# Mutating a minibinder against a Streptomyces sortase

The target is a sortase from Streptomyces: MSLRTTQVIVPAGTAPTFSATTASDTMEVGDRLFAVYRSAHSATVTVTVLGEQVLENGDVAPNKSYTLAIGSTTMQEKWIPLFKSYHDATTGLATITCSPLDATITMAVVRR

The starting minibinder is: SVTIKVQVKEGVMETMLRIFDRLEEQGLETVIQRQLNVLEVDAENFYMSEDEDRAVMKAVFKDMGLEILEEN

Nothing here is measured in a laboratory: the structures are predicted, and each outcome is judged by a computed score for the interface.

## Mutant 1

How does the starting design, our first reference, respond to R34H and L36F together?

The pair is strongly disfavored by the calculation. In the reference, binder Arg34 on strand 2 makes a backbone hydrogen bond and a salt bridge with target Glu77, while the loop residue Leu36 rests against target Thr74. The mutant cannot be placed reliably, and neither mutation can be blamed individually.

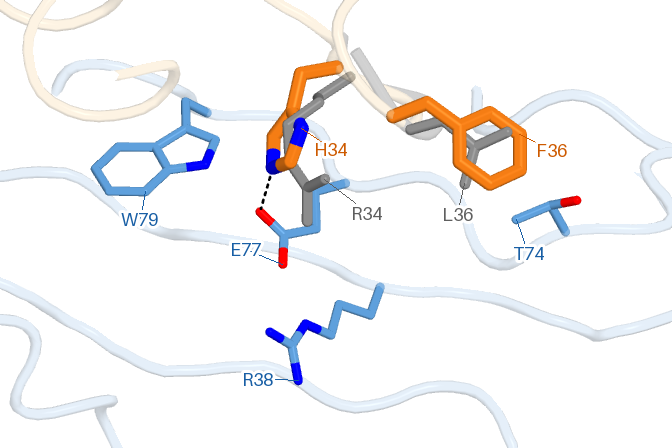
R34H and L36F are shown near target Arg38, Thr74, Glu77 and Trp79, with old side chains gray, new ones orange and target residues blue. The close-ups each come from a single predicted structure, whose polar contacts are dashed; the discussion ignores those that don't recur across predictions.

## Mutant 2

What does E44Q do on the binder's third strand?

It is predicted to impair binding greatly. Glu44 forms a salt bridge with target Lys64, and the glutamine mutant has no dependable binding geometry. Glutamine is similar in size but neutral, which suggests that the charge matters.

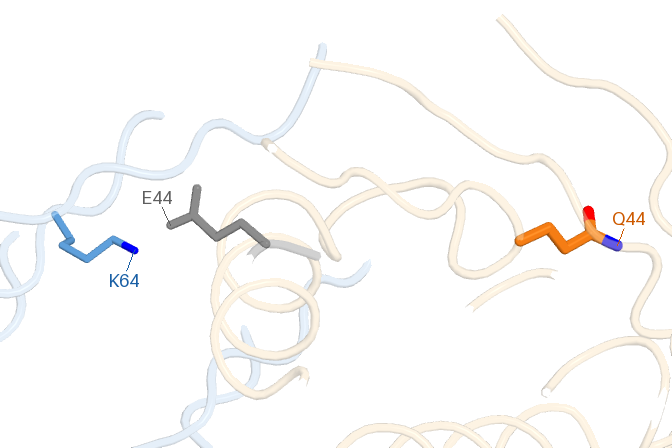
E44Q is shown by target Lys64, with the mutant laid onto the reference pose.

## Mutant 3

What follows from combining D21L and V31L?

This mutant is far inferior by the score. Binder Asp21, on helix 1, pairs with target Arg112, and Val31, on strand 2, lies against target Tyr66 and Lys78. No trustworthy complex emerges, so the lost charge, the bulkier strand residue or both could be responsible.

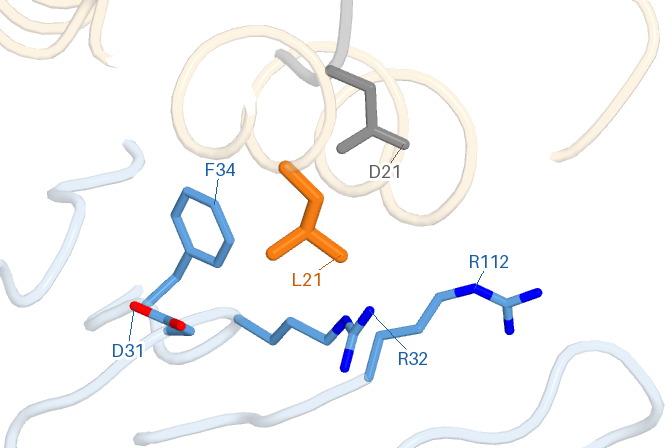
D21L is shown with target Asp31, Arg32, Phe34 and Arg112.

## Mutant 4

How does Q35Y, in the loop after strand 2, compare?

The calculation disfavors it. Binder Gln35 touches target Thr74, whereas the tyrosine finds no lasting partner and the binder adopts another pose. The aromatic ring apparently offers nothing to replace the original contact.

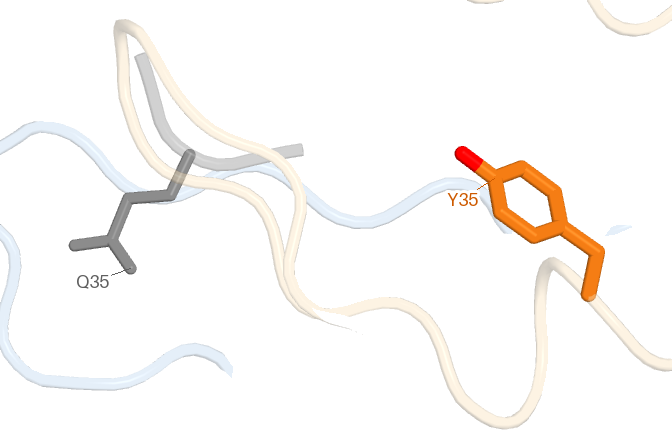
Q35Y is shown with the old binder laid onto the new pose, with no target residue close enough to draw.

## Mutant 5

What is the effect of L17F on helix 1?

It is predicted to improve binding and becomes the reference. Like the leucine, binder Phe17 lies against target Trp79 and Arg112. The backbone hydrogen bond to Arg112 disappears, but binder Met13 now reaches Trp79. A larger, flat side chain probably fits this aromatic surface better.

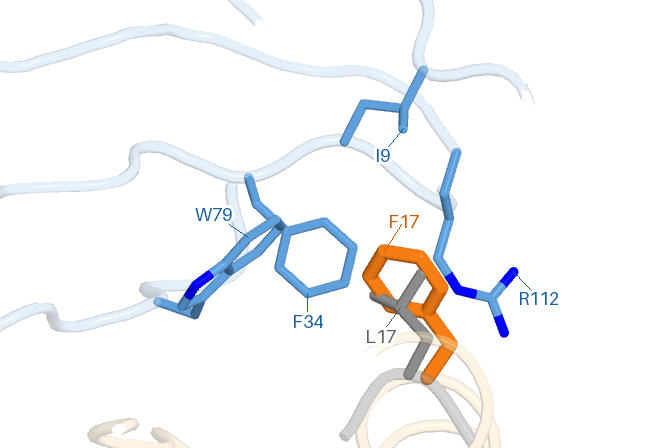
L17F is shown among target Ile9, Phe34, Trp79 and Arg112.

## Mutant 6

With Phe17 in place, what does M13R do to the same helix?

The score rates it far inferior. Binder Met13 covers part of target Trp79, but arginine instead touches target Pro11 and hydrogen bonds to the backbone of target Val10 and Gly13. These polar contacts seem a poor exchange for nonpolar contact with the tryptophan.

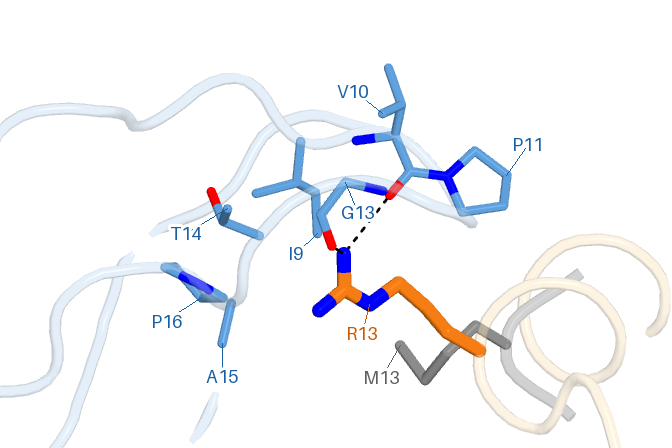
M13R is shown beside target Val10, Pro11 and Gly13.

## Mutant 7

How does R34N fare on strand 2?

The calculation strongly disfavors it. Binder Arg34 sits near the like charge of target Arg38, but also makes a salt bridge and a backbone hydrogen bond with target Glu77. With asparagine, the binder's placement becomes uncertain. Losing the salt bridge may outweigh any relief from repulsion in this particular sequence.

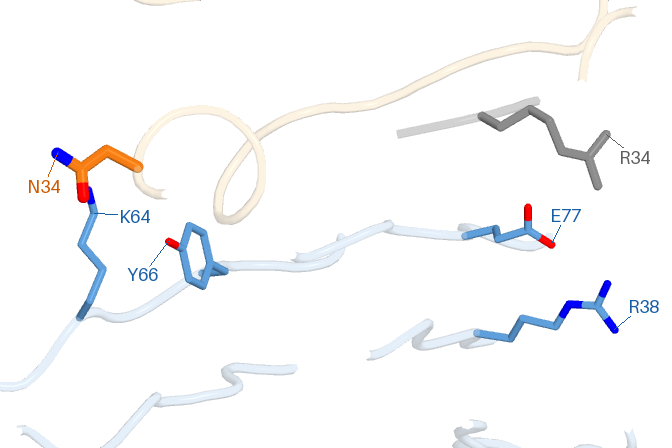
R34N is shown near target Arg38 and Glu77, with the mutant laid onto the reference pose.

## Mutant 8

What happens with L36G in the binder's loop?

The mutant is superior by the score, so Gly36 joins Phe17 in the reference. Neither the leucine it replaces nor the glycine keeps a steady hold on the target, so contacts do not explain the gain. Glycine may let the loop bend more comfortably.

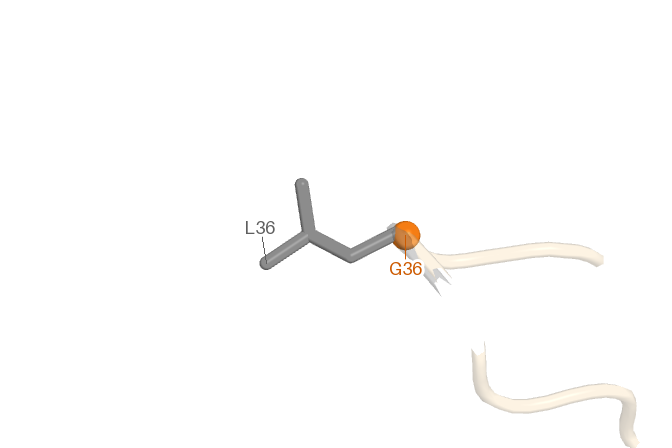
L36G is shown with no target residue close enough to draw.

## Mutant 9

How do M13R and Q35R act together on this reference?

They are predicted to impair binding. Binder Arg13 keeps methionine's contact with target Pro11 and bonds to the backbone of target Gly13, but leaves Trp79. Binder Arg35 preserves glutamine's hydrogen bond to target Gln76 while losing Thr74. The salt bridge from binder Arg34 to target Glu77 also goes, as does the contact of binder Phe20 with target Pro81. This mutant alone cannot apportion the cost.

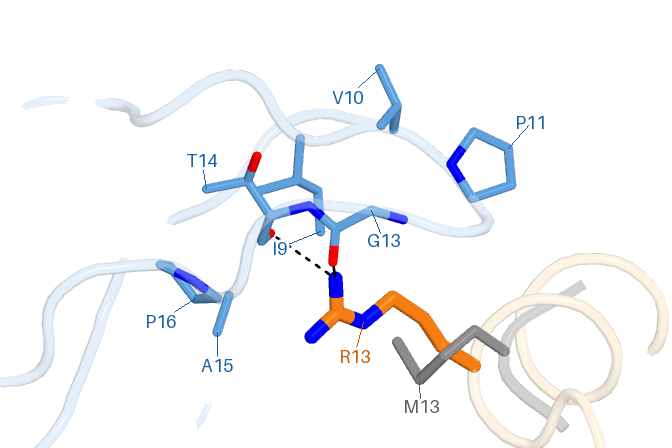
M13R, one of the two mutations, is shown near target Pro11 and Gly13.

## Mutant 10

What does M13R do by itself now that Gly36 is present?

It is disfavored by the calculation. The arginine touches target Pro11 and bonds to the backbone of Val10, again giving up Trp79. Binder Phe17 gains target Ile9, but binder Phe20 loses target Pro81. M13R is thus enough to lower the score without Q35R, and every Arg13 mutant so far abandons the tryptophan.

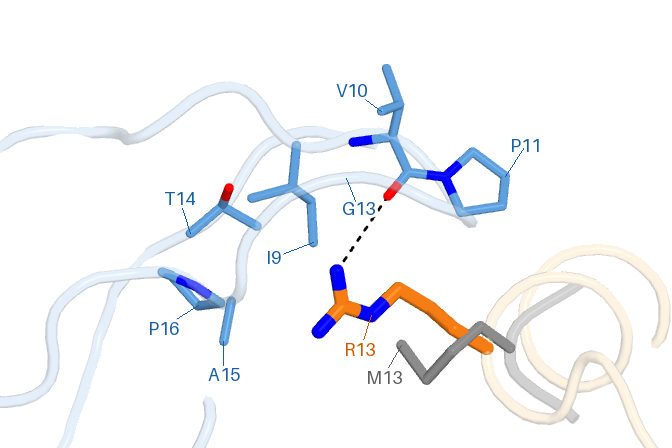
M13R is shown alongside target Ile9, Val10 and Pro11.

## Mutant 11

How does F20L, further along helix 1, compare?

It is far inferior by the score. Binder Phe20 spans target Phe34, Trp79 and Pro81. Leucine keeps Phe34 and picks up Arg112 but misses the other two, and binder Glu29 loses its salt bridge with target Lys64. The broad ring seems necessary to cover this patch.

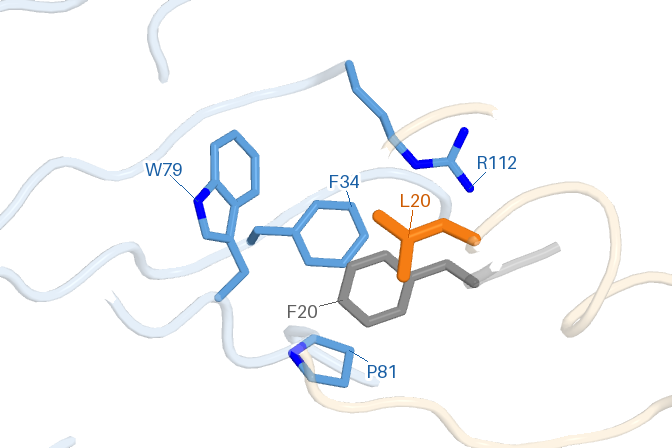
F20L is shown with target Phe34, Trp79, Pro81 and Arg112.

## Mutant 12

What comes of making Q33N and R34N together on strand 2?

The calculation favors the pair, and both mutations enter the reference. Binder Asn33 retains the hydrogen bond to target Gln76 and trades contact with Lys78 for a bond to the backbone of Glu77. Binder Asn34 keeps the backbone pairing with Glu77 and replaces the salt bridge with a hydrogen bond. Elsewhere, binder Asp42 gains a salt bridge with target Lys78 and binder Phe17 reaches target Phe34, while binder Gln35 loses its firm contacts.

Short polar side chains may suit this strand pairing. However, R34N alone is strongly disfavored in mutant 7, which lacks both Asn33 and Gly36, so its effect appears to depend on context. Neither asparagine earns separate credit.

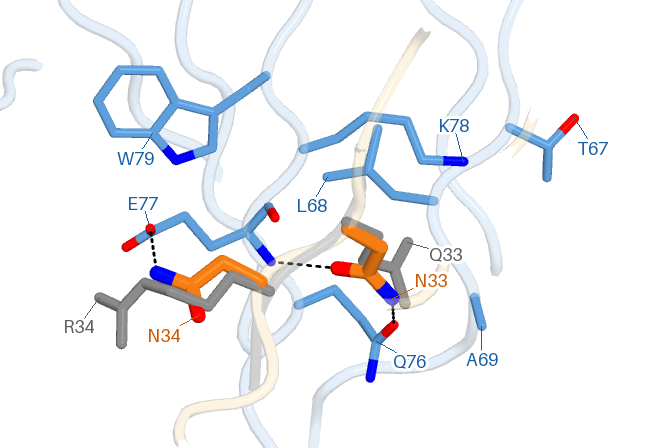
Q33N and R34N are shown against target Gln76, Glu77, Lys78 and Trp79.

## Mutant 13

What do D21F and E24F do on helix 1?

Together they are predicted to impair binding severely. Binder Phe24 settles against target Phe83, which the glutamate only grazes, but binder Phe21 has no stable partner in place of the salt bridge to target Arg112. The new contact may not repay that loss, though the two effects are not separated.

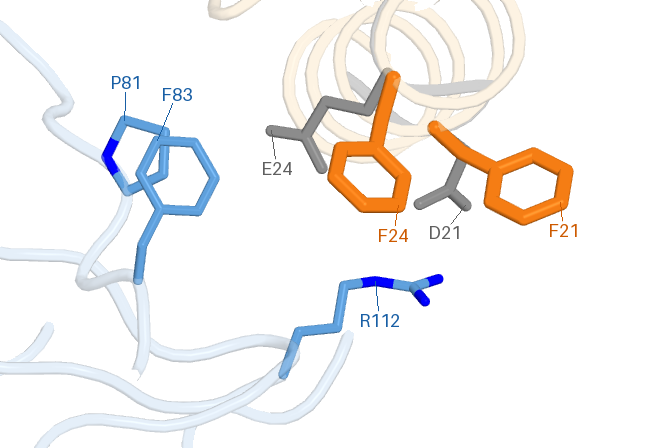
D21F and E24F are shown near target Pro81, Phe83 and Arg112.

## Mutant 14

What is the effect of D21P alone?

By the score, it is far inferior. Proline gives up the salt bridge to target Arg112 and makes no persistent contact. It also tends to distort helices, so charge may not be the whole explanation, although all three mutants that remove binder Asp21 fare very poorly.

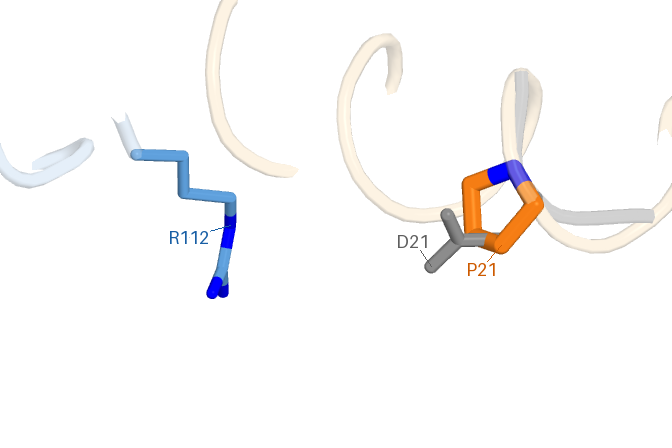
D21P is shown next to target Arg112.

## Mutant 15

How do F17L in the helix and Q35I in the loop fare together?

The combination is strongly disfavored by the calculation. Binder Leu17 still touches target Phe34, Trp79 and Arg112 and regains the backbone bond to Arg112. Binder Ile35 meets target Thr74 and Gln76, where glutamine only brushes the latter. However, binder Glu29 and Asp42 lose their salt bridges, and Asn33 loses its bond to the backbone of target Glu77. The result agrees with the preference for Phe17 in mutant 5, but Q35I may contribute.

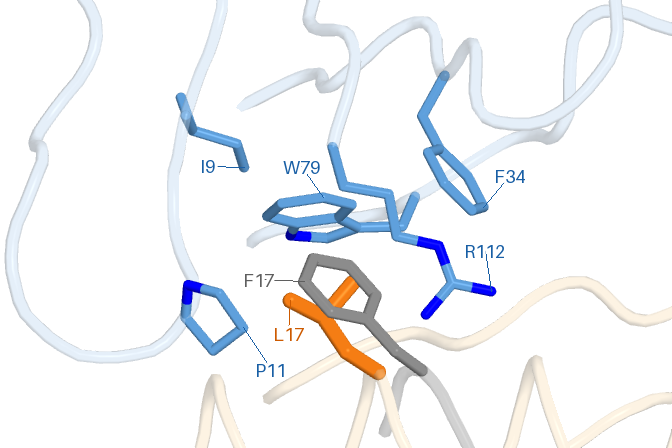
F17L is shown among target Ile9, Pro11, Phe34, Trp79 and Arg112.

## Mutant 16

What does M16H do on helix 1?

A large impairment of binding is predicted. Like methionine, binder His16 lies against target Trp79, and it adds a hydrogen bond to it. The helix gains contacts, including a salt bridge from binder Glu14 to target Arg112, but binder Asp42 and Glu44 lose theirs to target Lys78 and Lys64. The rigid, polar ring may shift the binder at the expense of its strands.

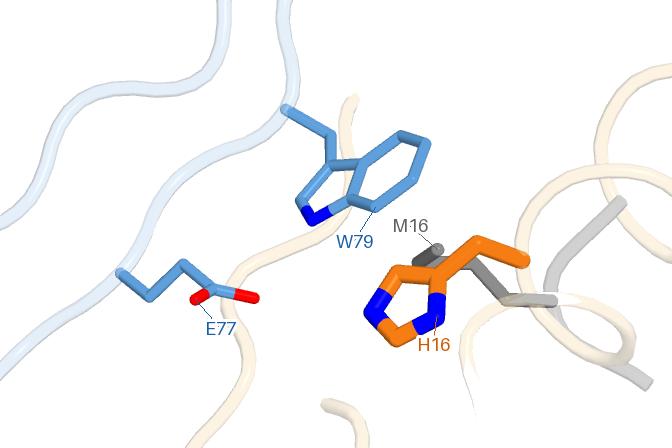
M16H is shown beside target Glu77 and Trp79.

## What the predictions favor

The best design is mutant 12, carrying L17F, Q33N, R34N and L36G. It is far superior to the start by the score, and its interface is predicted with confidence.

Its sequence is: SVTIKVQVKEGVMETMFRIFDRLEEQGLETVINNQGNVLEVDAENFYMSEDEDRAVMKAVFKDMGLEILEEN

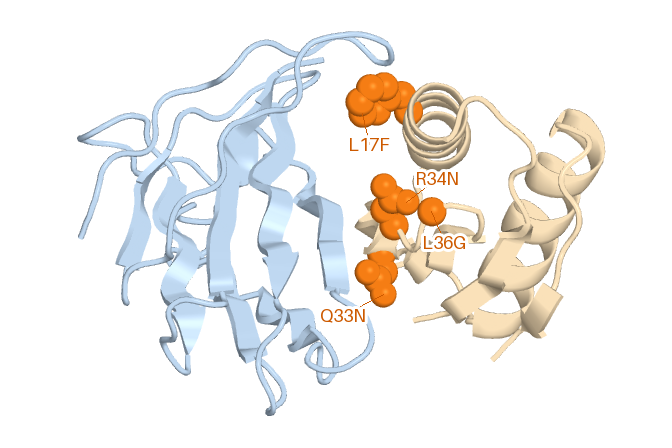
The final complex is shown with the target pale blue, the binder pale orange and side chains that differ from the start as orange spheres.

The predictions favor a nonpolar helix face around target Trp79 and Phe34, with flexible methionines at binder positions 13 and 16 and phenylalanines at 17 and 20. Next to it, binder Ile32 and Asn34 pair through their backbones with target Trp79 and Glu77, and Val31 nestles against target Tyr66, Lys78 and Ile80. The best design has short polar side chains at 33 and 34, favored as a pair, and glycine at 36.

Acidic binder residues meet the target's positive charges: Asp21 with Arg112, Glu29 and Glu44 with Lys64, and Asp42 with Lys78. The calculations argue against removing the charge at 21 or 44, placing arginine at 13 or histidine at 16, shrinking Phe20, or putting tyrosine at 35. A new local contact is a poor guide when established contacts are lost elsewhere.